User: How can a small helical binder grip a surface where leucines and valines, which favor burial, lie among lysines and glutamates, which favor water or an opposite charge? The target is a K-box domain-containing protein from fabids.

Target sequence: MLDQLQLEKENTIRLSKELEDKTRKLRHLKGEELQDLDLDELQKLEKLVEASHGRVMETKEKKIMSEIMALAKKGDELVEANNQLKQRMVMLSARGDIGPAAIMELENLNNGGEEGVTSESATNVTTSSNSPLSLEDDCSDILSLKLGCAALTS

Starting minibinder: SLRRMYYAVLIFLRFAMEDPNLSKKEKKEIMINSLRLLIKIVEYGVDDDGDEELEDDFIDYLIEKIN

Structure prediction before any mutation:
């Protein structure tokens, strides 16, 4: 009465062969043991690799576009915060709490301050700076970059 | 870039397959070597991002296509 044990042994052998066959197919996809394939099989593998490359590139393009969109949103938020601070300074000047010269100095920093900022690793300056007054104000250039990037990636 | 490298290898492969001066054995050897390089380029594209989800998705896609 060992017929059931013999069936289990035969199933184990069959599953081991299936595992070996799938392992060999995976090795081909890693570029290994290609000498066993004929030219038609190699052409099929090339098409699979091409499809995989397209998927990888598509996923990378979506990730990059998402990062660009997040930076553009942050830029918009900084512009809005700067505008609100300008309004508060004007209102404080109208109440006499600060002078018109301080308002003019803040406006000069906003209008002209961007050009000399960036030659170094600004990450340390950015982390210590809680002042959005020195923000980037070329949001249209960011949008042009996004549009160019999207057009190039297809 | 990896995209340029991929297409350069692919173009070379396509010209080689149509070259009447190459034997069938030589075409097979070129195909094998070109495929190894193409596969490495795809793998670098996955690893260079450091995105494990991208790696898993790529592996799952290949497994699906084998079956």
């Amino acid at each position: 009465m060992l017929d059931q044990l013999q069936l289990e042994k035969e199933n184990t052998i069959r599953l081991s062969k299936e595992l070996e066959d799938k392992t060999r197919k995976l090795r081909h996809l890693k570029g290994e043991e290609l000498q066993d394939l004929d030219l038609d099989e190699l052409q099929k593998l090339e098409k699979l690799v091409e499809a995989s490359h397209g998927r990888v590139m598509e996923t990378k393009e979506k990730k990059i576009m998402s990062e660009i969109m997040a930076l553009a949103k942050k830029g918009d938020e900084l512009v809005e915060a700067n505008n609100q601070l300008k309004q508060r300074m004007v209102m404080l000047s109208a109440r006499g709490d600060i002078g018109p010269a301080a308002i003019m100095e803040l406006e000069n920093l906003n209008n002209g301050g961007e050009e000399g900022v960036t030659s170094e690793s600004a990450t340390n300056v950015t982390t210590s700076s809680n002042s959005p007054l020195s923000l980037e104000d070329d949001c249209s250039d960011i949008l042009s970059l996004k549009l160019g990037c999207a057009a190039l990636t297809s | 870039s990896l995209r340029r490298m991929y297409y350069a290898v692919l173009i070379f492969l396509r010209f080689a397959m149509e070259d009447p001066n190459l034997s069938k054995k030589e075409k097979k050897e070129i195909m094998i070597n070109s495929l190894r390089l193409l596969i490495k380029i795809v793998e670098y594209g996955v690893d260079d991002d450091g995105d494990e989800e991208l790696e898993d998705d790529f592996i799952d896609y290949l497994i699906e296509k084998i079956n």

Reply: It has to cover the greasy patches without stranding the charges. The structures and binding effects discussed here are all computed, not measured.

User: Take binder mutations Ile32Gln, Asp57Asn and Ile66Leu. On helix 2, Ile32 touches target Leu34, Gln35 and Leu42. On helix 3, Asp57 pairs with target Arg55, and Ile66 meets target Lys25 and Leu29. What happens?

Reply: Predicted affinity is lower than at the start. No reliable pose emerges, so the new contacts are unknown, though losing both a hydrophobic side chain and a charge pair could contribute.

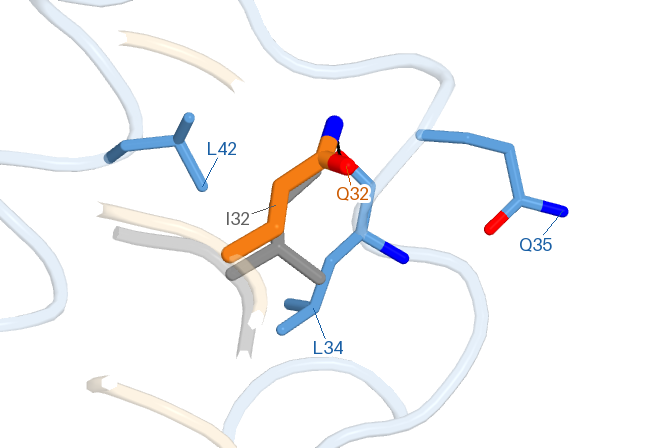
Ile32Gln near target Leu34, Gln35 and Leu42, with the old side chain gray, the new one orange and target residues blue. Only one of the repeated predictions is pictured each time, with dashes for its possible hydrogen bonds; the text follows the consensus of the predictions, so the two can differ.

User: What about Gly45Pro in helix 2? The glycine backbone hydrogen-bonds to target Lys60.

Reply: The predicted effect is negative, and the binder's placement is uncertain. Proline lacks an amide hydrogen and restricts the backbone, so it may distort this helix.

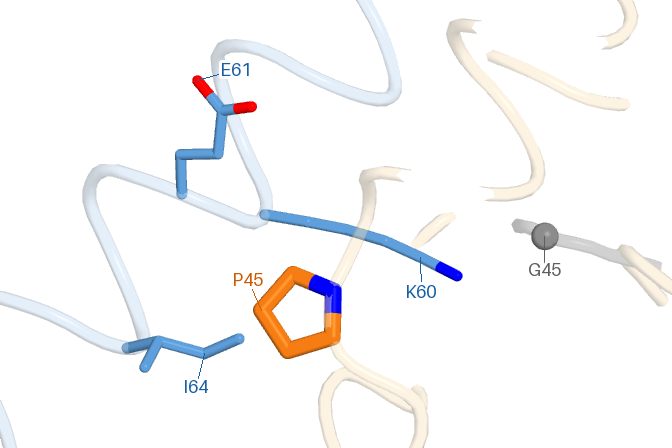
Gly45Pro laid onto the earlier pose, near target Lys60, Glu61 and Ile64.

User: And Lys28Tyr, Ile32Trp and Ile66Tyr? Besides those two isoleucines, this replaces a helix 2 lysine that touches target Leu42 and hydrogen-bonds to the target backbone at Gln35 and Leu37.

Reply: The modelled interface deteriorates sharply, leaving no trustworthy pose. Three bulky rings may be more than these sites can accommodate.

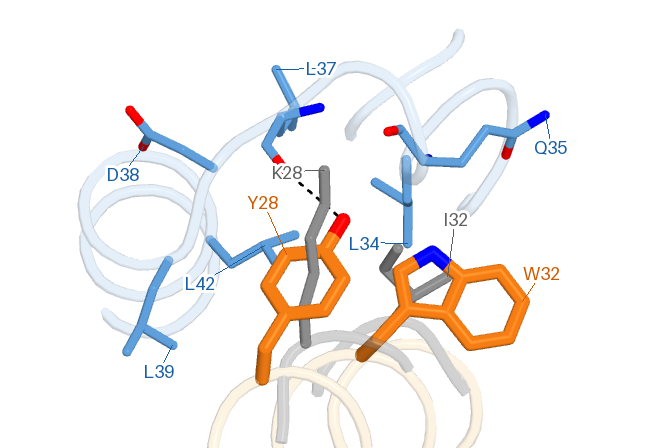
Lys28Tyr and Ile32Trp near target Leu34, Gln35, Leu37 and Leu42.

User: Consider Leu10Phe, Leu38Ala and Tyr61Leu. Leu10 on helix 1 grazes target Glu46, Leu38 on helix 2 grazes target Glu46 and Val49, and Tyr61 on helix 3 covers target Ala51, Ser52 and Arg55.

Reply: Predicted affinity is much lower. With no dependable pose, I can only suggest that the mutations disturb the binder's own packing or remove a useful flat contact.

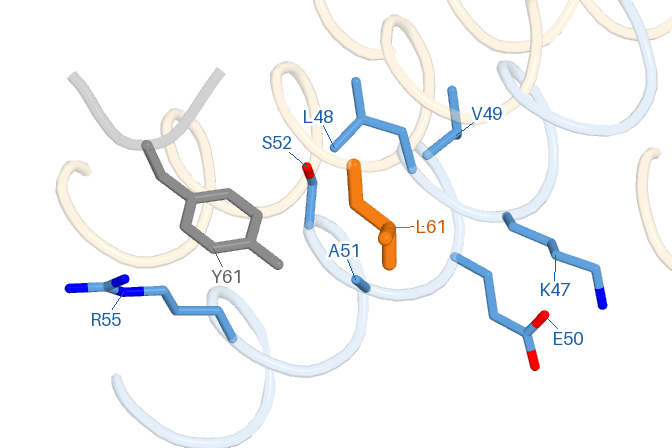
Tyr61Leu laid onto the earlier pose, near target Ala51, Ser52 and Arg55.

User: How do Ile39Phe and Leu62Tyr fare? Both original residues, on helices 2 and 3, touch target Leu29. Ile39 also meets target Lys30 and Val49, and Leu62 meets target Leu48.

Reply: They are predicted to destabilize the complex severely, so the start remains the best design so far. The new contacts are unresolved, but two rings might crowd the same target leucine.

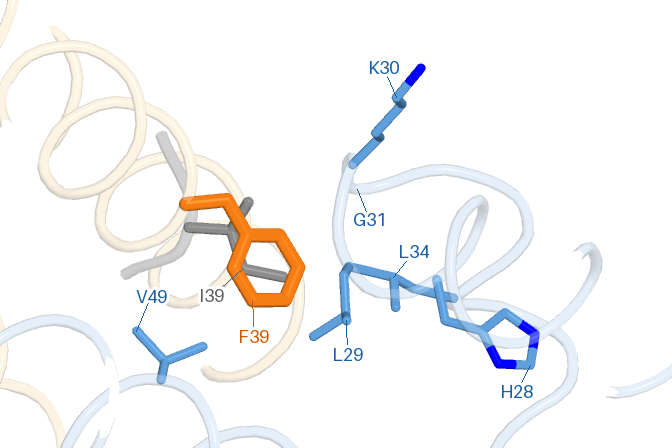
Ile39Phe near target Leu29, Lys30 and Val49.

User: What does Leu54Val do? That helix 3 leucine rests against target Thr59.

Reply: The modelled interface improves, making this the best design so far. Val54 touches target Thr59 and Lys60. Binder Asp48 and Glu53 gain salt bridges to target Lys60 and Lys63 respectively, and binder Val42 reaches target Ser52, although binder Leu62 loses target Leu29. The shorter side chain may let this region settle closer.

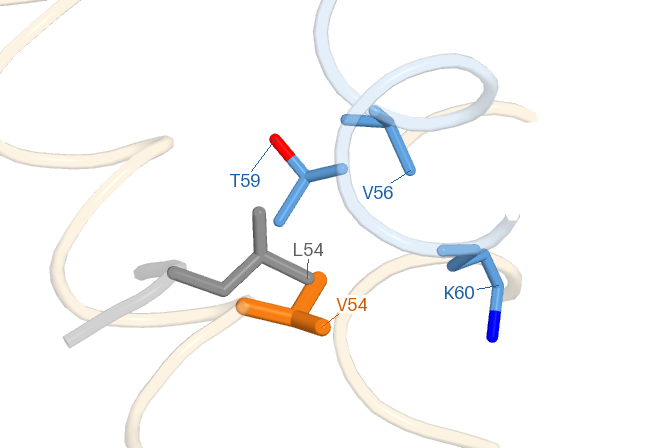
Leu54Val near target Val56, Thr59 and Lys60.

User: With Val54 kept, what about Met31Leu and Ile32Phe? Met31 lies against target Leu39, Leu42 and Gln43, beside the patch its helix 2 neighbor Ile32 covers.

Reply: The predicted effect is strongly negative, with no settled pose. These target leucines may fit poorly against the combination of a new branch and a rigid ring.

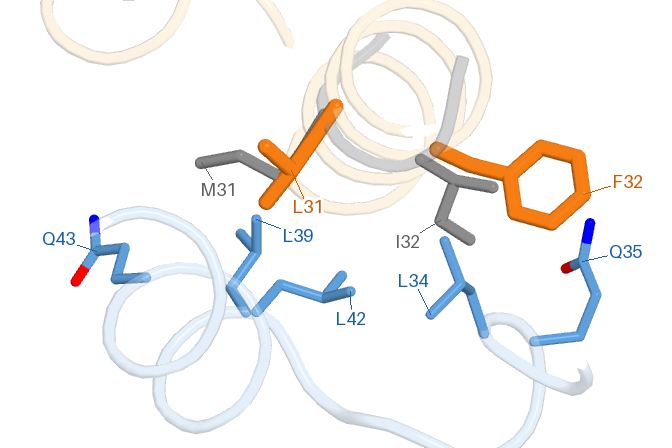
Met31Leu and Ile32Phe laid onto the earlier pose, near target Leu34, Leu39 and Leu42.

User: And Tyr6Phe with Ile66Val? Tyr6 on helix 1 touches target His53 and hydrogen-bonds to the backbone of target Glu50. Ile66 touches target Lys25, and its backbone bonds to target Lys22.

Reply: Predicted affinity is higher, and both mutations carry forward. Phe6 lies against target Val49, Glu50 and His53. Val66 keeps the backbone bond and nestles against target Lys22, Lys25 and Leu26. Binder Tyr7 also gains target His53, and binder Leu10 gains target Glu46 and Glu50. Trimming a hydroxyl and a carbon may allow closer packing, though neither change is isolated.

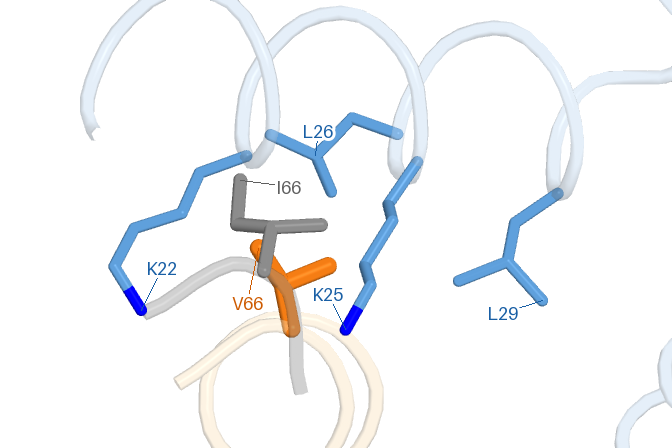
Ile66Val near target Lys22, Lys25, Leu26 and Leu29.

User: Suppose Val66Ile restores the isoleucine at that patch, while Tyr61Phe alters the ring over target Ala51, Ser52 and Arg55.

Reply: Predicted affinity is about the same, so neither is kept. Phe61 covers the same residues, suggesting the hydroxyl is dispensable. Ile66 retains the backbone bond and touches target Leu26 and Leu29. Binder Lys65 gains target Leu48, while binder Tyr7 loses target His53.

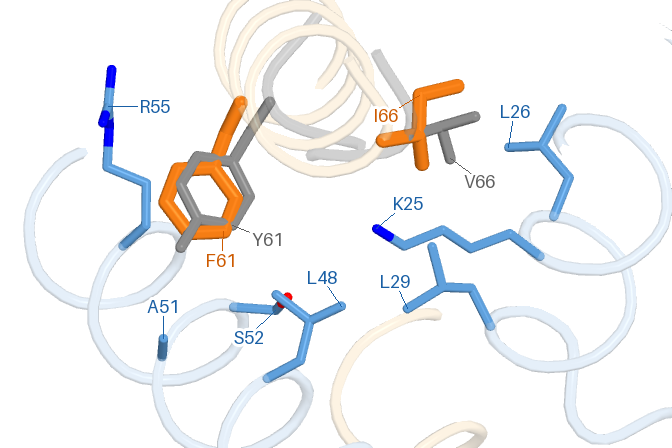
Val66Ile and Tyr61Phe near target Leu26, Leu29, Ala51, Ser52 and Arg55.

User: What if Tyr61Phe comes with Lys28Met instead? Lys28 still bonds to the target backbone at Gln35 and Leu37, and touches target Leu39 and Leu42.

Reply: This pair is predicted to destabilize the complex greatly, and no credible pose results. Methionine cannot donate lysine's hydrogen bonds, a plausible cause given that Phe61 is tolerated in the previous design.

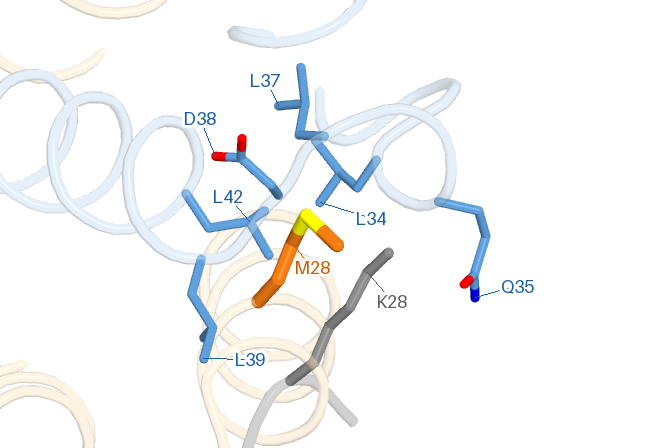
Lys28Met laid onto the earlier pose, near target Gln35, Leu37, Leu39 and Leu42.

User: How about Phe6Trp, Lys24Ser and Leu35Tyr? Phe6 covers target Val49, Glu50 and His53. On helix 2, Lys24 touches target Leu39, and Leu35 meets target Leu42, Leu45 and Glu46.

Reply: Predicted affinity is far lower. The binder cannot be placed reliably, so crowding by the larger side chains is only a guess.

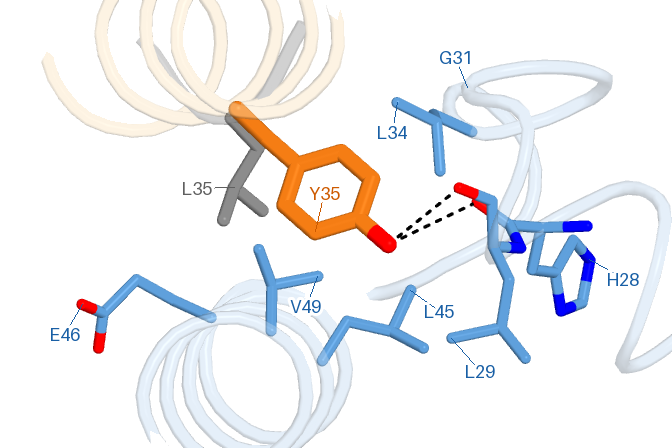
Leu35Tyr near target Leu34, Leu45, Glu46 and Val49.

User: Take Arg14Lys and Phe58Glu. Arg14 on helix 1 forms salt bridges with target Glu46 and Glu50, and Phe58 on helix 3 rests on target Val56.

Reply: The modelled interface deteriorates greatly. The pose shifts, Lys14 has no lasting contact, and Glu58 only brushes target Val56 and Thr59. Binder Asp49 gains a bridge to target Lys63, but binder Val54 loses target Lys60, and binder Asp57 loses its bonds to target Arg55 and Thr59. Lysine may span two carboxylates less well than arginine, and glutamate probably suits a valine surface poorly.

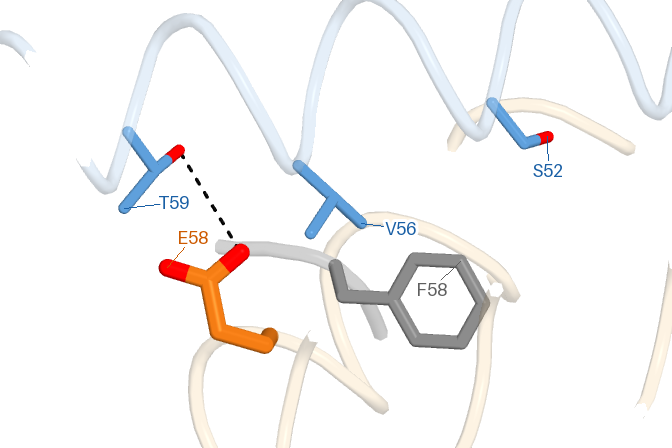
Phe58Glu near target Ser52, Val56 and Thr59.

User: What of Arg3Leu, Phe6His and Phe12Thr, all on helix 1? Arg3 touches target Met57 and pairs with target Glu61, Phe6 covers target Val49, Glu50 and His53, and Phe12 has no consistent target contact.

Reply: Their predicted effect is negative. Leu3 merely grazes target His53, His6 keeps only that histidine, and Thr12 stays uninvolved. Binder Tyr7 and Leu10 lose their packing, although binder Met31 gains target Glu46 and binder Lys65 gains target Leu48. Helix 1 seems to loosen its hold.

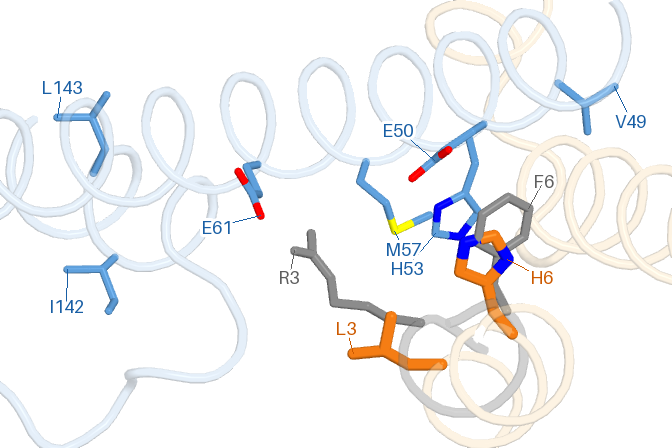
Arg3Leu and Phe6His near target Val49, Glu50, His53, Met57 and Glu61.

User: And Asp57Asn alone? The aspartate pairs with target Arg55, and both touches and hydrogen-bonds to target Thr59.

Reply: Predicted affinity is much lower. Asn57 still touches target Thr59 but makes neither polar bond, while binder Leu62 regains target Leu29. Losing both bonds with no local replacement probably explains the cost.

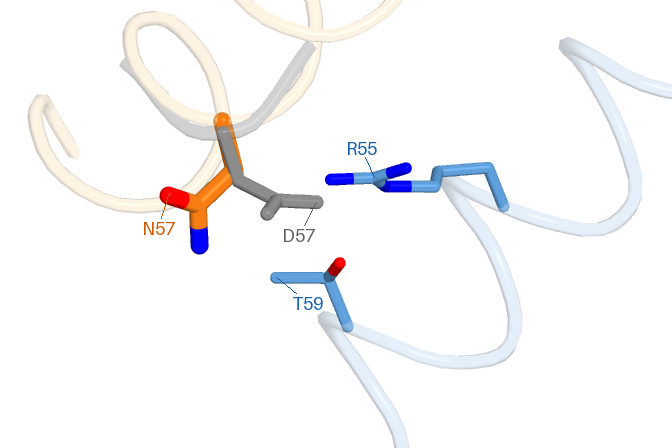
Asp57Asn near target Arg55 and Thr59.

User: What does Asp57Thr do to those same contacts?

Reply: The predicted effect is roughly neutral, and Asp57 stays. Thr57 lacks the salt bridge but hydrogen-bonds to target Thr59 and lies against both it and target Arg55. Binder Tyr61 adds packing and a hydrogen bond to the backbone of target Leu48. The charge therefore seems replaceable when other contacts compensate.

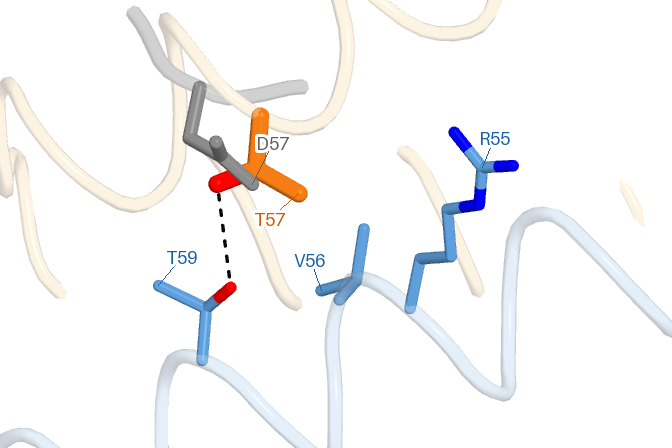
Asp57Thr near target Arg55, Val56 and Thr59.

User: Consider Leu10Lys, Ile32Glu and Val66Phe. Leu10 meets target Glu46 and Glu50, Ile32 meets target Leu34, Gln35 and Leu42, and Val66 holds target Lys22, Lys25 and Leu26.

Reply: Together they are predicted to destabilize the complex heavily. Lys10 bridges both target glutamates, but binder Arg14 loses them, so the bridges merely change hands. Glu32 keeps the same neighbors, probably an awkward setting for a charge, and Phe66 loses steady contact. Any of these could contribute.

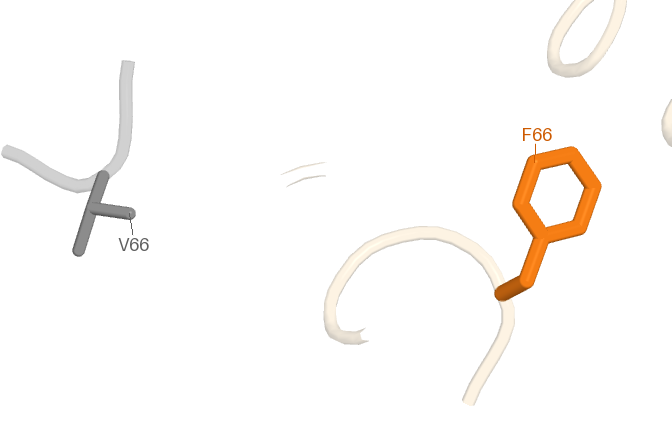
Val66Phe with the old binder laid onto the new pose, and no target residue close enough to draw.

User: What about Gly45Ile, Phe58Tyr and Tyr61Phe? The Gly45 backbone bonds to target Lys60, Phe58 touches target Val56, and Tyr61 covers target Ala51, Ser52 and Arg55.

Reply: The predicted effect is positive, and all three are kept. Ile45 preserves the backbone bond and adds packing against target Val56, Met57 and Lys60. Tyr58 touches target Ser52 and Val56, and Phe61 keeps its partners. Binder Glu43 pairs with target Lys30, and target Leu29 trades binder Ile39 for Leu62. The binder's Lys65 backbone bonds to target Lys25 as its Val66 backbone releases target Lys22. Added burial may help, but the mutations' shares cannot be separated.

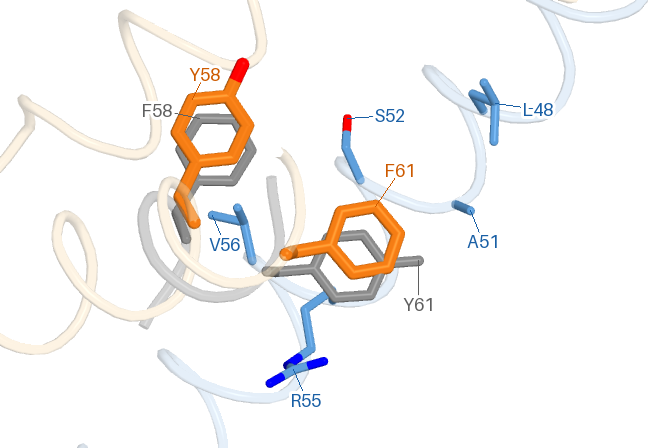
Tyr61Phe and Phe58Tyr near target Ala51, Ser52, Arg55 and Val56.

User: Which design is best overall?

Reply: The one carrying Tyr6Phe, Gly45Ile, Leu54Val, Phe58Tyr, Tyr61Phe and Ile66Val. Its interface is confidently modelled, and its predicted affinity is far higher than the start's.

Final sequence: SLRRMFYAVLIFLRFAMEDPNLSKKEKKEIMINSLRLLIKIVEYIVDDDGDEEVEDDYIDFLIEKVN

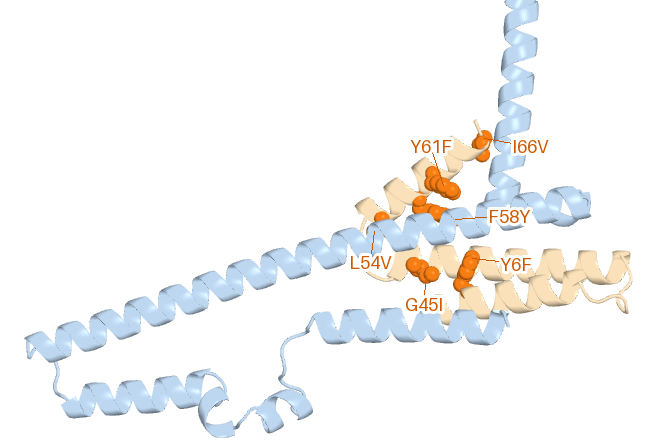
The final complex, with the target pale blue, the binder pale orange and side chains that differ from the start as orange spheres.

User: So what does this target want from a binder?

Reply: The predictions favor a nonaromatic hydrophobic stripe on helix 2, with binder Met31, Ile32, Leu35, Ile39 and Ile45 following the target's leucines and valines. They favor rings at binder positions 6, 58 and 61, and compact valines at 54 and 66. Around these, they favor binder Arg14 between target Glu46 and Glu50, binder Lys28 bonding to the target backbone, and aspartate or threonine at binder position 57 bonding to target Thr59.

They disfavor proline at binder position 45 and asparagine at 57. Less certainly, because those mutations come in groups, they disfavor new rings along helix 2 or at positions 62 and 66, and acidic side chains at 32 and 58, where the target offers hydrophobic surface.